Design review of a helical minibinder against an Ltp family lipoprotein

The target, an Ltp family lipoprotein from the Terrabacteria group: MTVSQQNALRKAESYLDYQAFSRSGLIEQLEFEGFPTADASWAVDQLTVDWNEQAGKKADSYLEFQAFSRSGLIEQLEFEGFSTAEATWGVDNTPVDWNEQAAKKADSYLEFQSFSRSGLVDQLLFEGFTPEQAEYGASAVGL

The starting design, a 64-residue minibinder: MSIAEQLAQHRKNMEEVEELFEKVDAKAKKEKSFPLRQEAAALKWILYRMDKMEARLEEKLAAQ

In silico complex, binder last:
Amino acid sequence: MTVSQQNALRKAESYLDYQAFSRSGLIEQLEFEGFPTADASWAVDQLTVDWNEQAGKKADSYLEFQAFSRSGLIEQLEFEGFSTAEATWGVDNTPVDWNEQAAKKADSYLEFQSFSRSGLVDQLLFEGFTPEQAEYGASAVGL
Amino acid sequence: MSIAEQLAQHRKNMEEVEELFEKVDAKAKKEKSFPLRQEAAALKWILYRMDKMEARLEEKLAAQ
């Protein structure tokens, strides 16, 4: 194990103590620090990490900050570099009431502007909620 | 506001976010800053979502 490999491994571990990452996202973070790709990839692959669990932790972090539809949260995780399988597993293994998420998202929209019922339903459909969830969200906020 | 006016405003907003992304991203790289890199990533996600909203507005305009 070279000094560069040891340092890349220690840095990768410290990032995971700080927050959840996808495999590719952690490699890219090490490359951003200046580690060669070979050392970054090697270091991340030495970790005993369940990347599905990382996706679940990341999903939990996003849900603490704002409301999401199921498909929107999966898409957010894919943007973070998780595979579709990892993102789907992570979201589906996070206990979420998607009707409640639609209601919370509807509430957030009404804080910024006025909507008709049909306008709000349209916006929730854009966010990736199902038609039933979008109607639920609009009703929950009194529309 | 008409759909055409909404689309024009949305495009102007996208230009402003893209300029901010470019500044933050360049600074993150120059300073090797993890926090600025996270801010740039958040802006890139916002631009991705704004691109989808632009496409939706274009569809609505074409349907008039």

The site is mostly helical and mixes aromatic side chains with acids and amides. The binder lays its second helix across three patches. At one end, binder F34, R37 and Q38 meet target Y15, Y18, Q19, F21, Q29 and F32. In the middle, binder K44, W45 and Y48 gather around target E75, Q76 and F79. At the other end, binder R49, K52, M53, R56 and K60 face target F126 and the acids E75, D122 and E127.

All structures and outcomes here are computed, and none has been checked by experiment. Each variant is made from the working design, the best so far, and compared with it.

F34→Y, near the start of the second helix, is expected to hurt. The phenylalanine nestles among target Y15, Y18, Q19, F21 and Q29. Tyrosine gains a hydrogen bond to Q19 but keeps only the packing against Q29, and binder Q38 loses its own bond to Q19. The added hydroxyl seems to favor a polar partner at the cost of the ring's fit in the aromatic cluster. F34 stays.

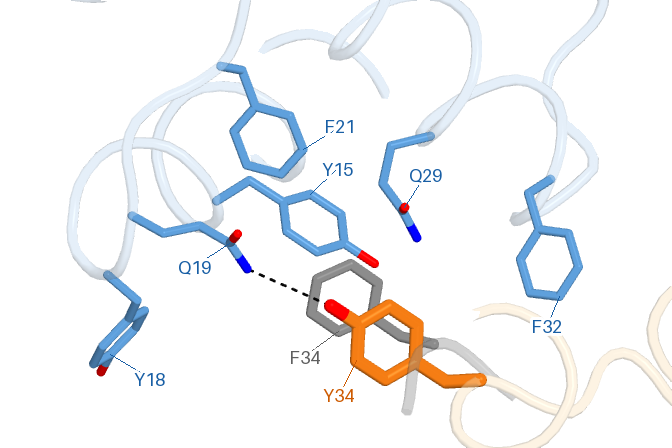
F34→Y beside target Y15, Y18, Q19, F21, Q29 and F32, with the old side chain gray, the new one orange and target residues blue. These views use one predicted model apiece and draw its polar contacts as dashes; the text goes by what most predictions agree on, which may be fewer bonds.

R49→L, further along that helix, makes little predicted difference. Arginine forms a salt bridge with target E127, whereas leucine finds no lasting partner. The bridges from binder R56 and K60 to target D122 also disappear. These charge pairs may contribute little, as is common where water competes for them. The change is not kept.

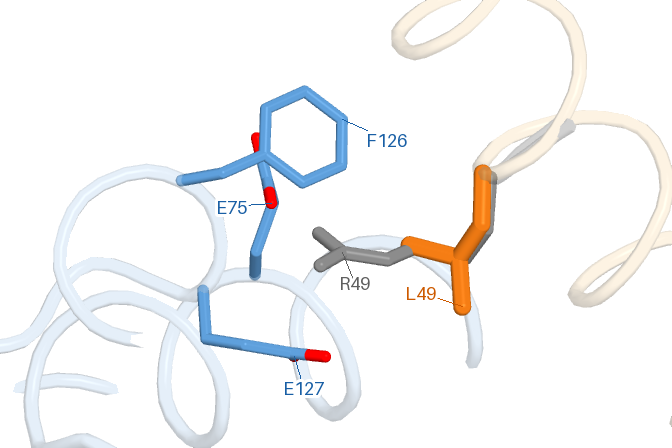
R49→L with target E75, F126 and E127.

With F34→Y/K44→R, the binder is predicted to bind more weakly. Y34 again trades the aromatic cluster for a hydrogen bond to target Q19. In mid-helix, arginine lies against target F79 as lysine does, both offering the ring a long aliphatic stem. Since F34→Y is unfavorable alone, it is the likelier cause, and the pair is dropped.

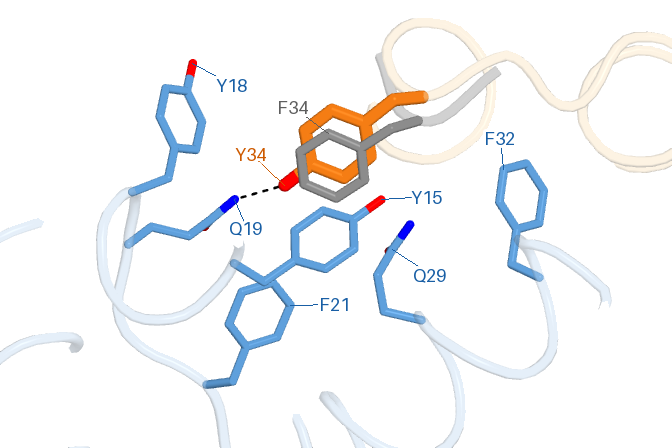
F34→Y with target Y15, Y18, Q19, F21, Q29 and F32.

For F34→Y/Y48→Q, the predicted effect is strongly negative. The binder can no longer be placed reliably, so there are no new contacts to read. Y48 normally hydrogen-bonds to target E75 while resting against E75 and F79. Glutamine can donate a hydrogen bond but has less reach and no ring. The setback exceeds that of F34→Y alone, suggesting that Y48 matters, at least once position 34 is compromised.

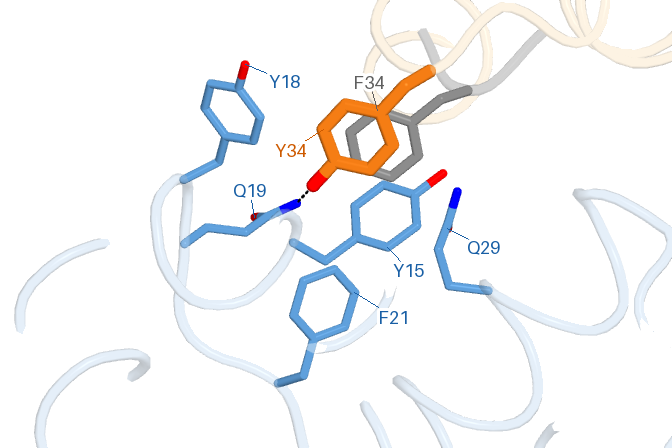
F34→Y with target Y15, Y18, Q19, F21 and Q29.

K32→N, in the binder's loop between the helices, is expected to hurt, and it leaves the binding geometry uncertain. The lysine only grazes target F32 and E33, so direct contacts do not explain the result. A positive charge near E33 may be useful, or asparagine may alter the loop. K32 is retained.

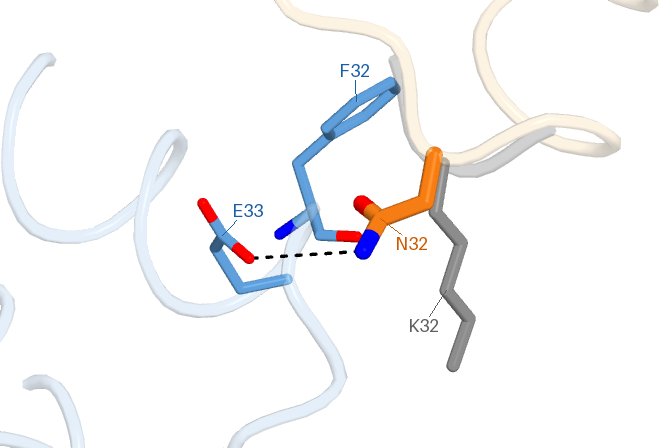
Binder K32→N near target F32 and E33.

R37→Y/Q38→N is predicted to weaken binding greatly, and no dependable arrangement of the complex emerges. In the working design, R37 hydrogen-bonds to target Q29 and lies against target F32, while its neighbor Q38 bonds to target Q19. A rigid tyrosine may be unable to do both of arginine's jobs, and asparagine is a carbon shorter than glutamine. Either could be responsible, and neither is kept.

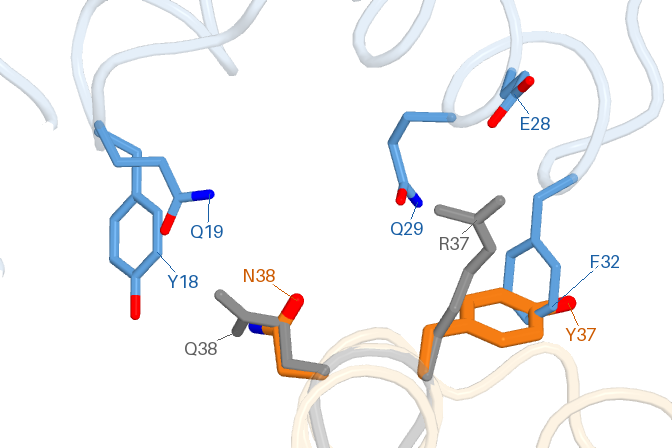
R37→Y/Q38→N laid onto the earlier design's pose, with target Y18, Q19, E28, Q29 and F32.

A large predicted loss follows R37→Y/Y48→W/R49→L, with the binder's position unresolved. Besides replacing the arginine at target Q29 and F32, this variant puts a bulkier ring in place of the tyrosine that bonds to target E75. R49→L is about neutral alone, so suspicion falls on positions 37 and 48, without separating them.

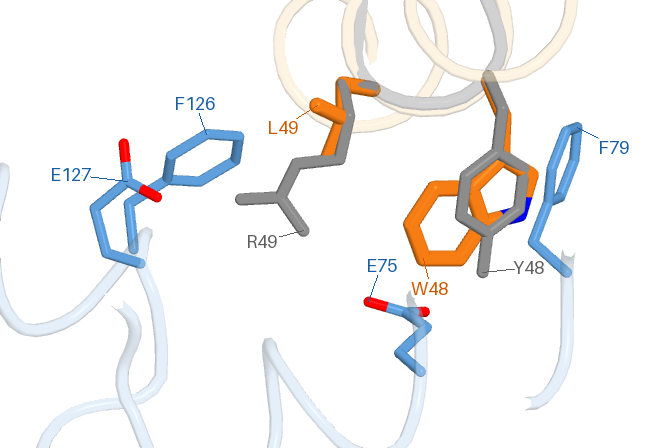
Y48→W/R49→L laid onto the earlier design's pose, with target E75, F79, F126 and E127.

R37→H/K44→F is expected to hurt badly, and the model settles on no clear complex. Histidine is shorter than arginine and mostly uncharged, so it may fall short of target Q29. Phenylalanine could in principle stack on target F79, but it gives up lysine's flexibility and its charge beside an acidic surface. The two effects cannot be told apart, and the working design stands.

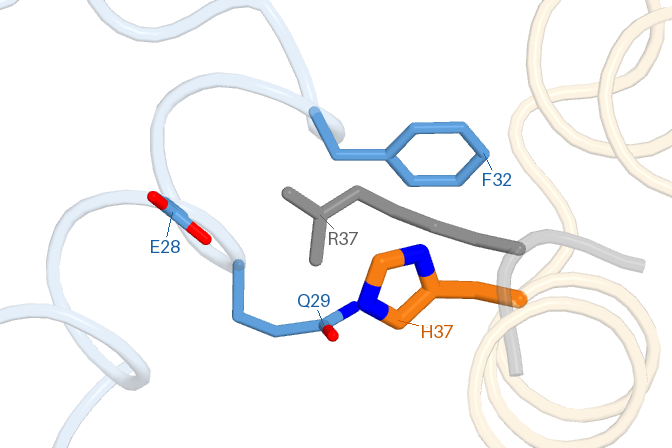
R37→H with target E28, Q29 and F32.

The predicted effect of R37→K/Y48→F/R56→K is also sharply negative, leaving no trustworthy placement. Each change looks conservative, yet each alters a hydrogen-bonding group. Phenylalanine lacks the hydroxyl that Y48 offers target E75. Lysine keeps the charge but lacks the flat guanidinium with which arginine can bond in several directions. R37 engages target Q29 and F32, while R56 bonds to both the backbone and side chain of target D122 and leans on F126. Together, these modest losses may add up.

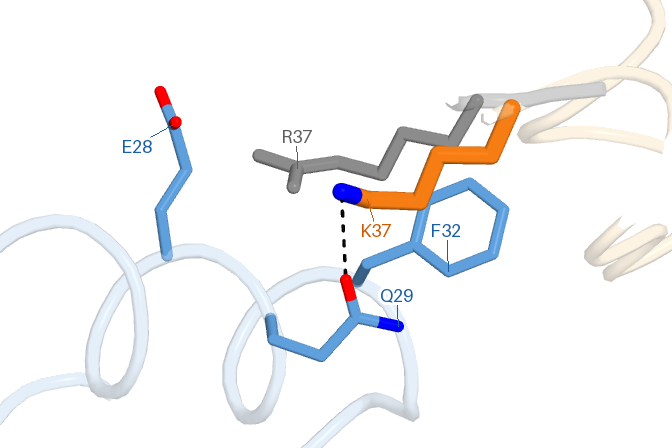
R37→K with target E28, Q29 and F32.

With K29→F/S33→I, in the binder's first helix and loop, binding is predicted to be much weaker and its geometry is unclear. Both original residues only brush target F32, so lost contacts explain little. Larger hydrophobic groups might crowd that edge or disturb the turn leading into F34. Both are discarded.

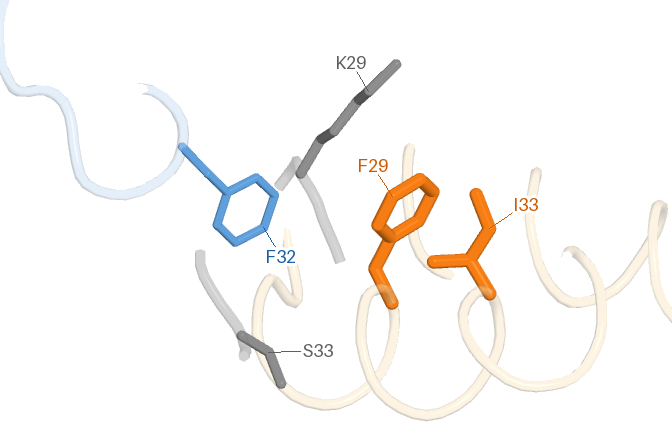
Binder K29→F/S33→I laid onto the earlier design's pose, near target F32.

R56→G, late in the second helix, is expected to hurt, and the binder's placement becomes doubtful. Glycine has no side chain to pair with target D122 or cover target F126, and it tends to destabilize helices. The position appears to need a substantial side chain, though this variant cannot say whether charge, bulk or helix stability matters most.

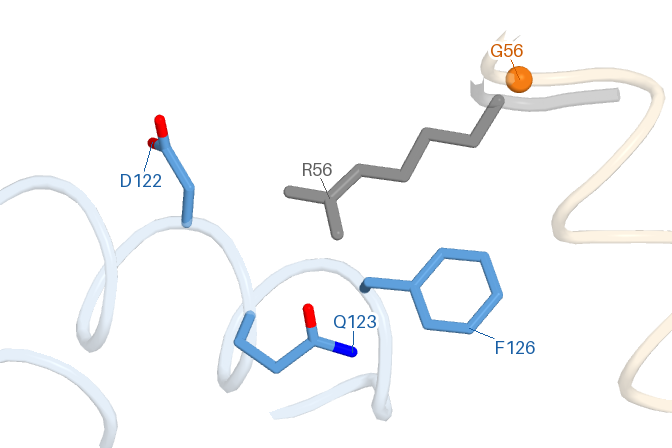
R56→G with target D122, Q123 and F126.

A41→L, in the second helix between R37 and W45, is expected to help. Leucine, like alanine, makes only glancing contact with target F79, so the contacts leave the gain unexplained. It may support the neighboring side chains that do meet the target. The working design now carries L41.

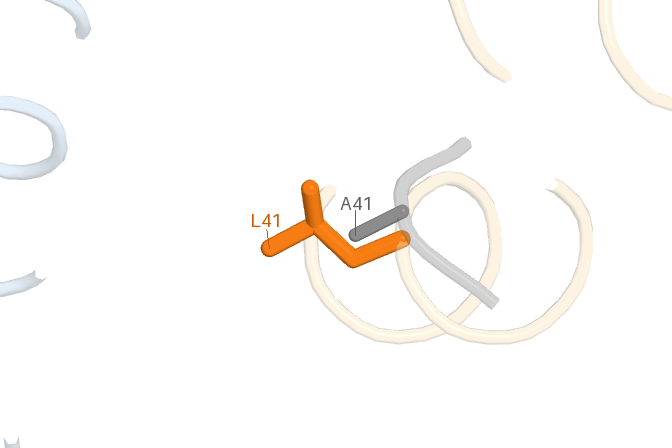
A41→L, with no target residue close enough to be drawn.

M53→Y/R56→W, about a turn apart on the same helix, is predicted to bind more tightly. Methionine touches only target F126, while tyrosine keeps that contact and both packs against and hydrogen-bonds to target Q123. Tryptophan gives up arginine's salt bridge and hydrogen bonds at target D122 and Q123, and instead lies across D122, Q123 and F126. Broad ring surfaces seem to cover this patch well enough to outweigh the lost charge pair. The credit belongs to the pair, and both join the working design.

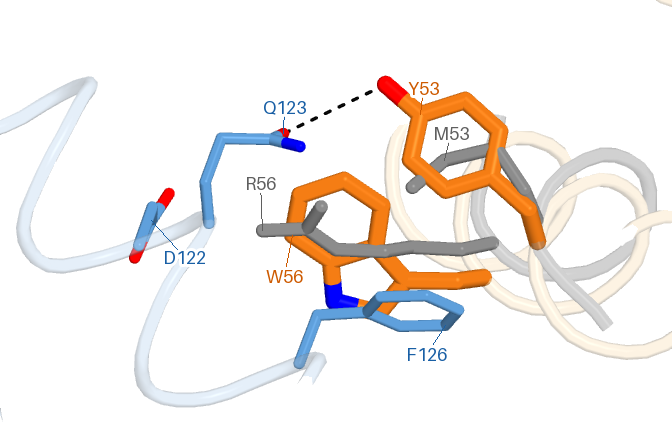
M53→Y/R56→W with target D122, Q123 and F126.

I3→T, at the start of the first helix, leaves predicted binding essentially unchanged. Neither residue has a persistent contact with the target. The distant salt bridge from binder K60 to target D122 drops out, another hint that it contributes little. I3 stays.

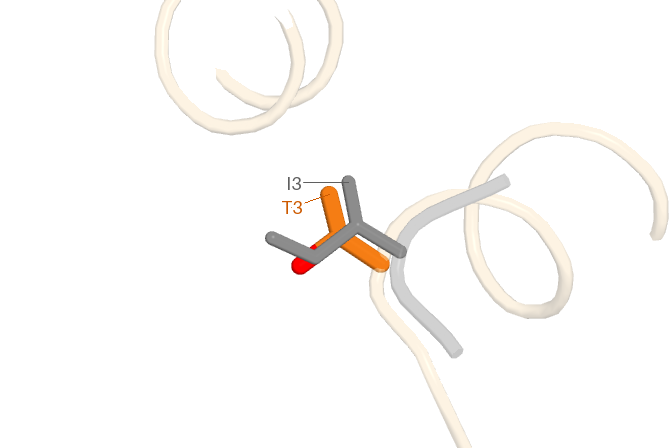
I3→T, with no target residue close enough to be drawn.

A28→F/K44→L/W56→R is expected to hurt severely, and no convincing complex is found. Binder A28, in the first helix, just reaches target F32, where a phenylalanine may not fit. Leucine removes the long, charged side chain at target F79, and arginine undoes the tryptophan's packing on target D122, Q123 and F126. Since earlier working designs accommodate R56, the reversion alone seems unlikely to explain so large a loss. None of the three is kept.

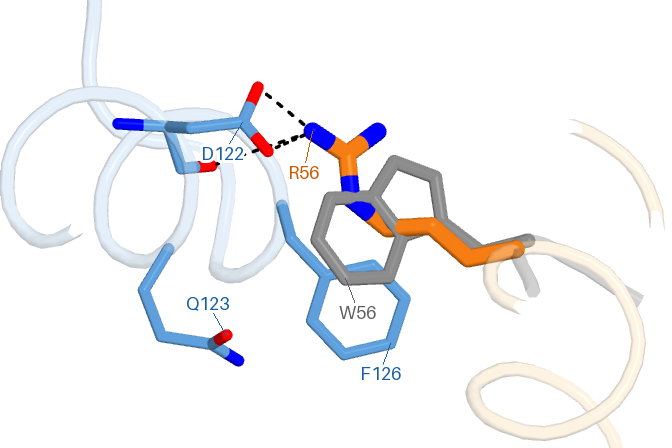
W56→R with target D122, Q123 and F126.

For H10→N/R49→V/M50→A, the predicted effect is positive. R49, which in the working design bridges to target E75 and E127, gives way to a valine that packs against target F126, while W56 loses its contact with target Q123. Position 10 in the first helix and position 50 in the second have no regular target contact before or after. The compact, branched valine may suit the edge of F126, where the earlier leucine made no steady contact, but effects within the binder could matter as much. All three are carried forward.

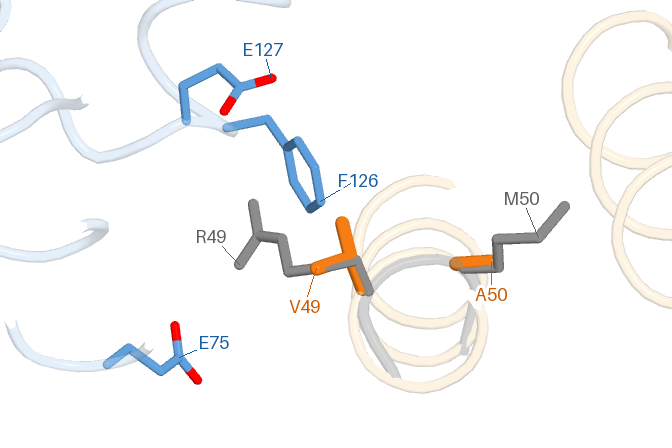
R49→V/M50→A with target E75, F126 and E127.

The best design overall carries H10→N/A41→L/R49→V/M50→A/M53→Y/R56→W. It is predicted to bind far more tightly than the start, and its interface is modelled with confidence.

Its sequence: MSIAEQLAQNRKNMEEVEELFEKVDAKAKKEKSFPLRQEALALKWILYVADKYEAWLEEKLAAQ

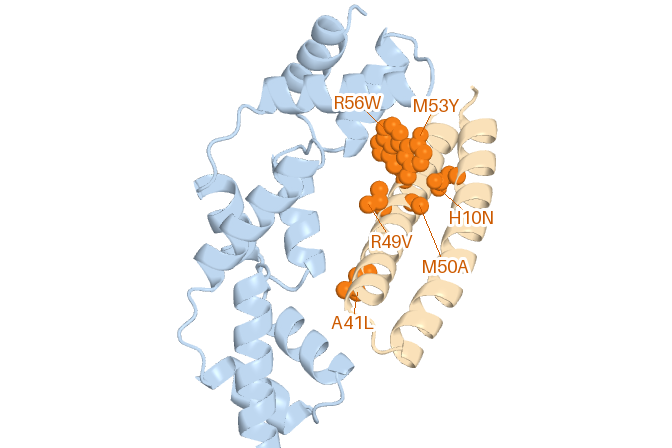
The final complex, with the target pale blue, the binder pale orange and side chains that differ from the start shown as orange spheres.

Against this target, the predictions favor a helix that covers the exposed aromatic residues and adds well-placed hydrogen bonds. At one end, they favor phenylalanine at binder position 34, against target Y15, Y18, F21 and Q29, and arginine at 37, reaching target Q29 and F32. Every replacement of R37 fares poorly, though always alongside other changes. In the middle, W45 packs on target E75, Q76 and F79 and bonds to Q76, although it is never varied. Y48 supplies a ring for F79 and a hydroxyl for E75, a long basic side chain at 44 lies against F79, and leucine is preferred to alanine at 41.

At the other end, the predictions favor surrounding target F126 with V49, the stem of K52, Y53 and W56, with Y53 also bonding to target Q123. K52 and K60 keep salt bridges to target E75 and D122, but the bridges to D122 and E127 appear expendable. The changes to avoid are a hydroxyl at binder position 34, asparagine at 32 and glycine at 56. On the weaker evidence of combined changes, the predictions also discourage replacing R37 or Y48, shortening Q38, putting hydrophobic residues at 44, and adding bulk at binder positions 28, 29 and 33.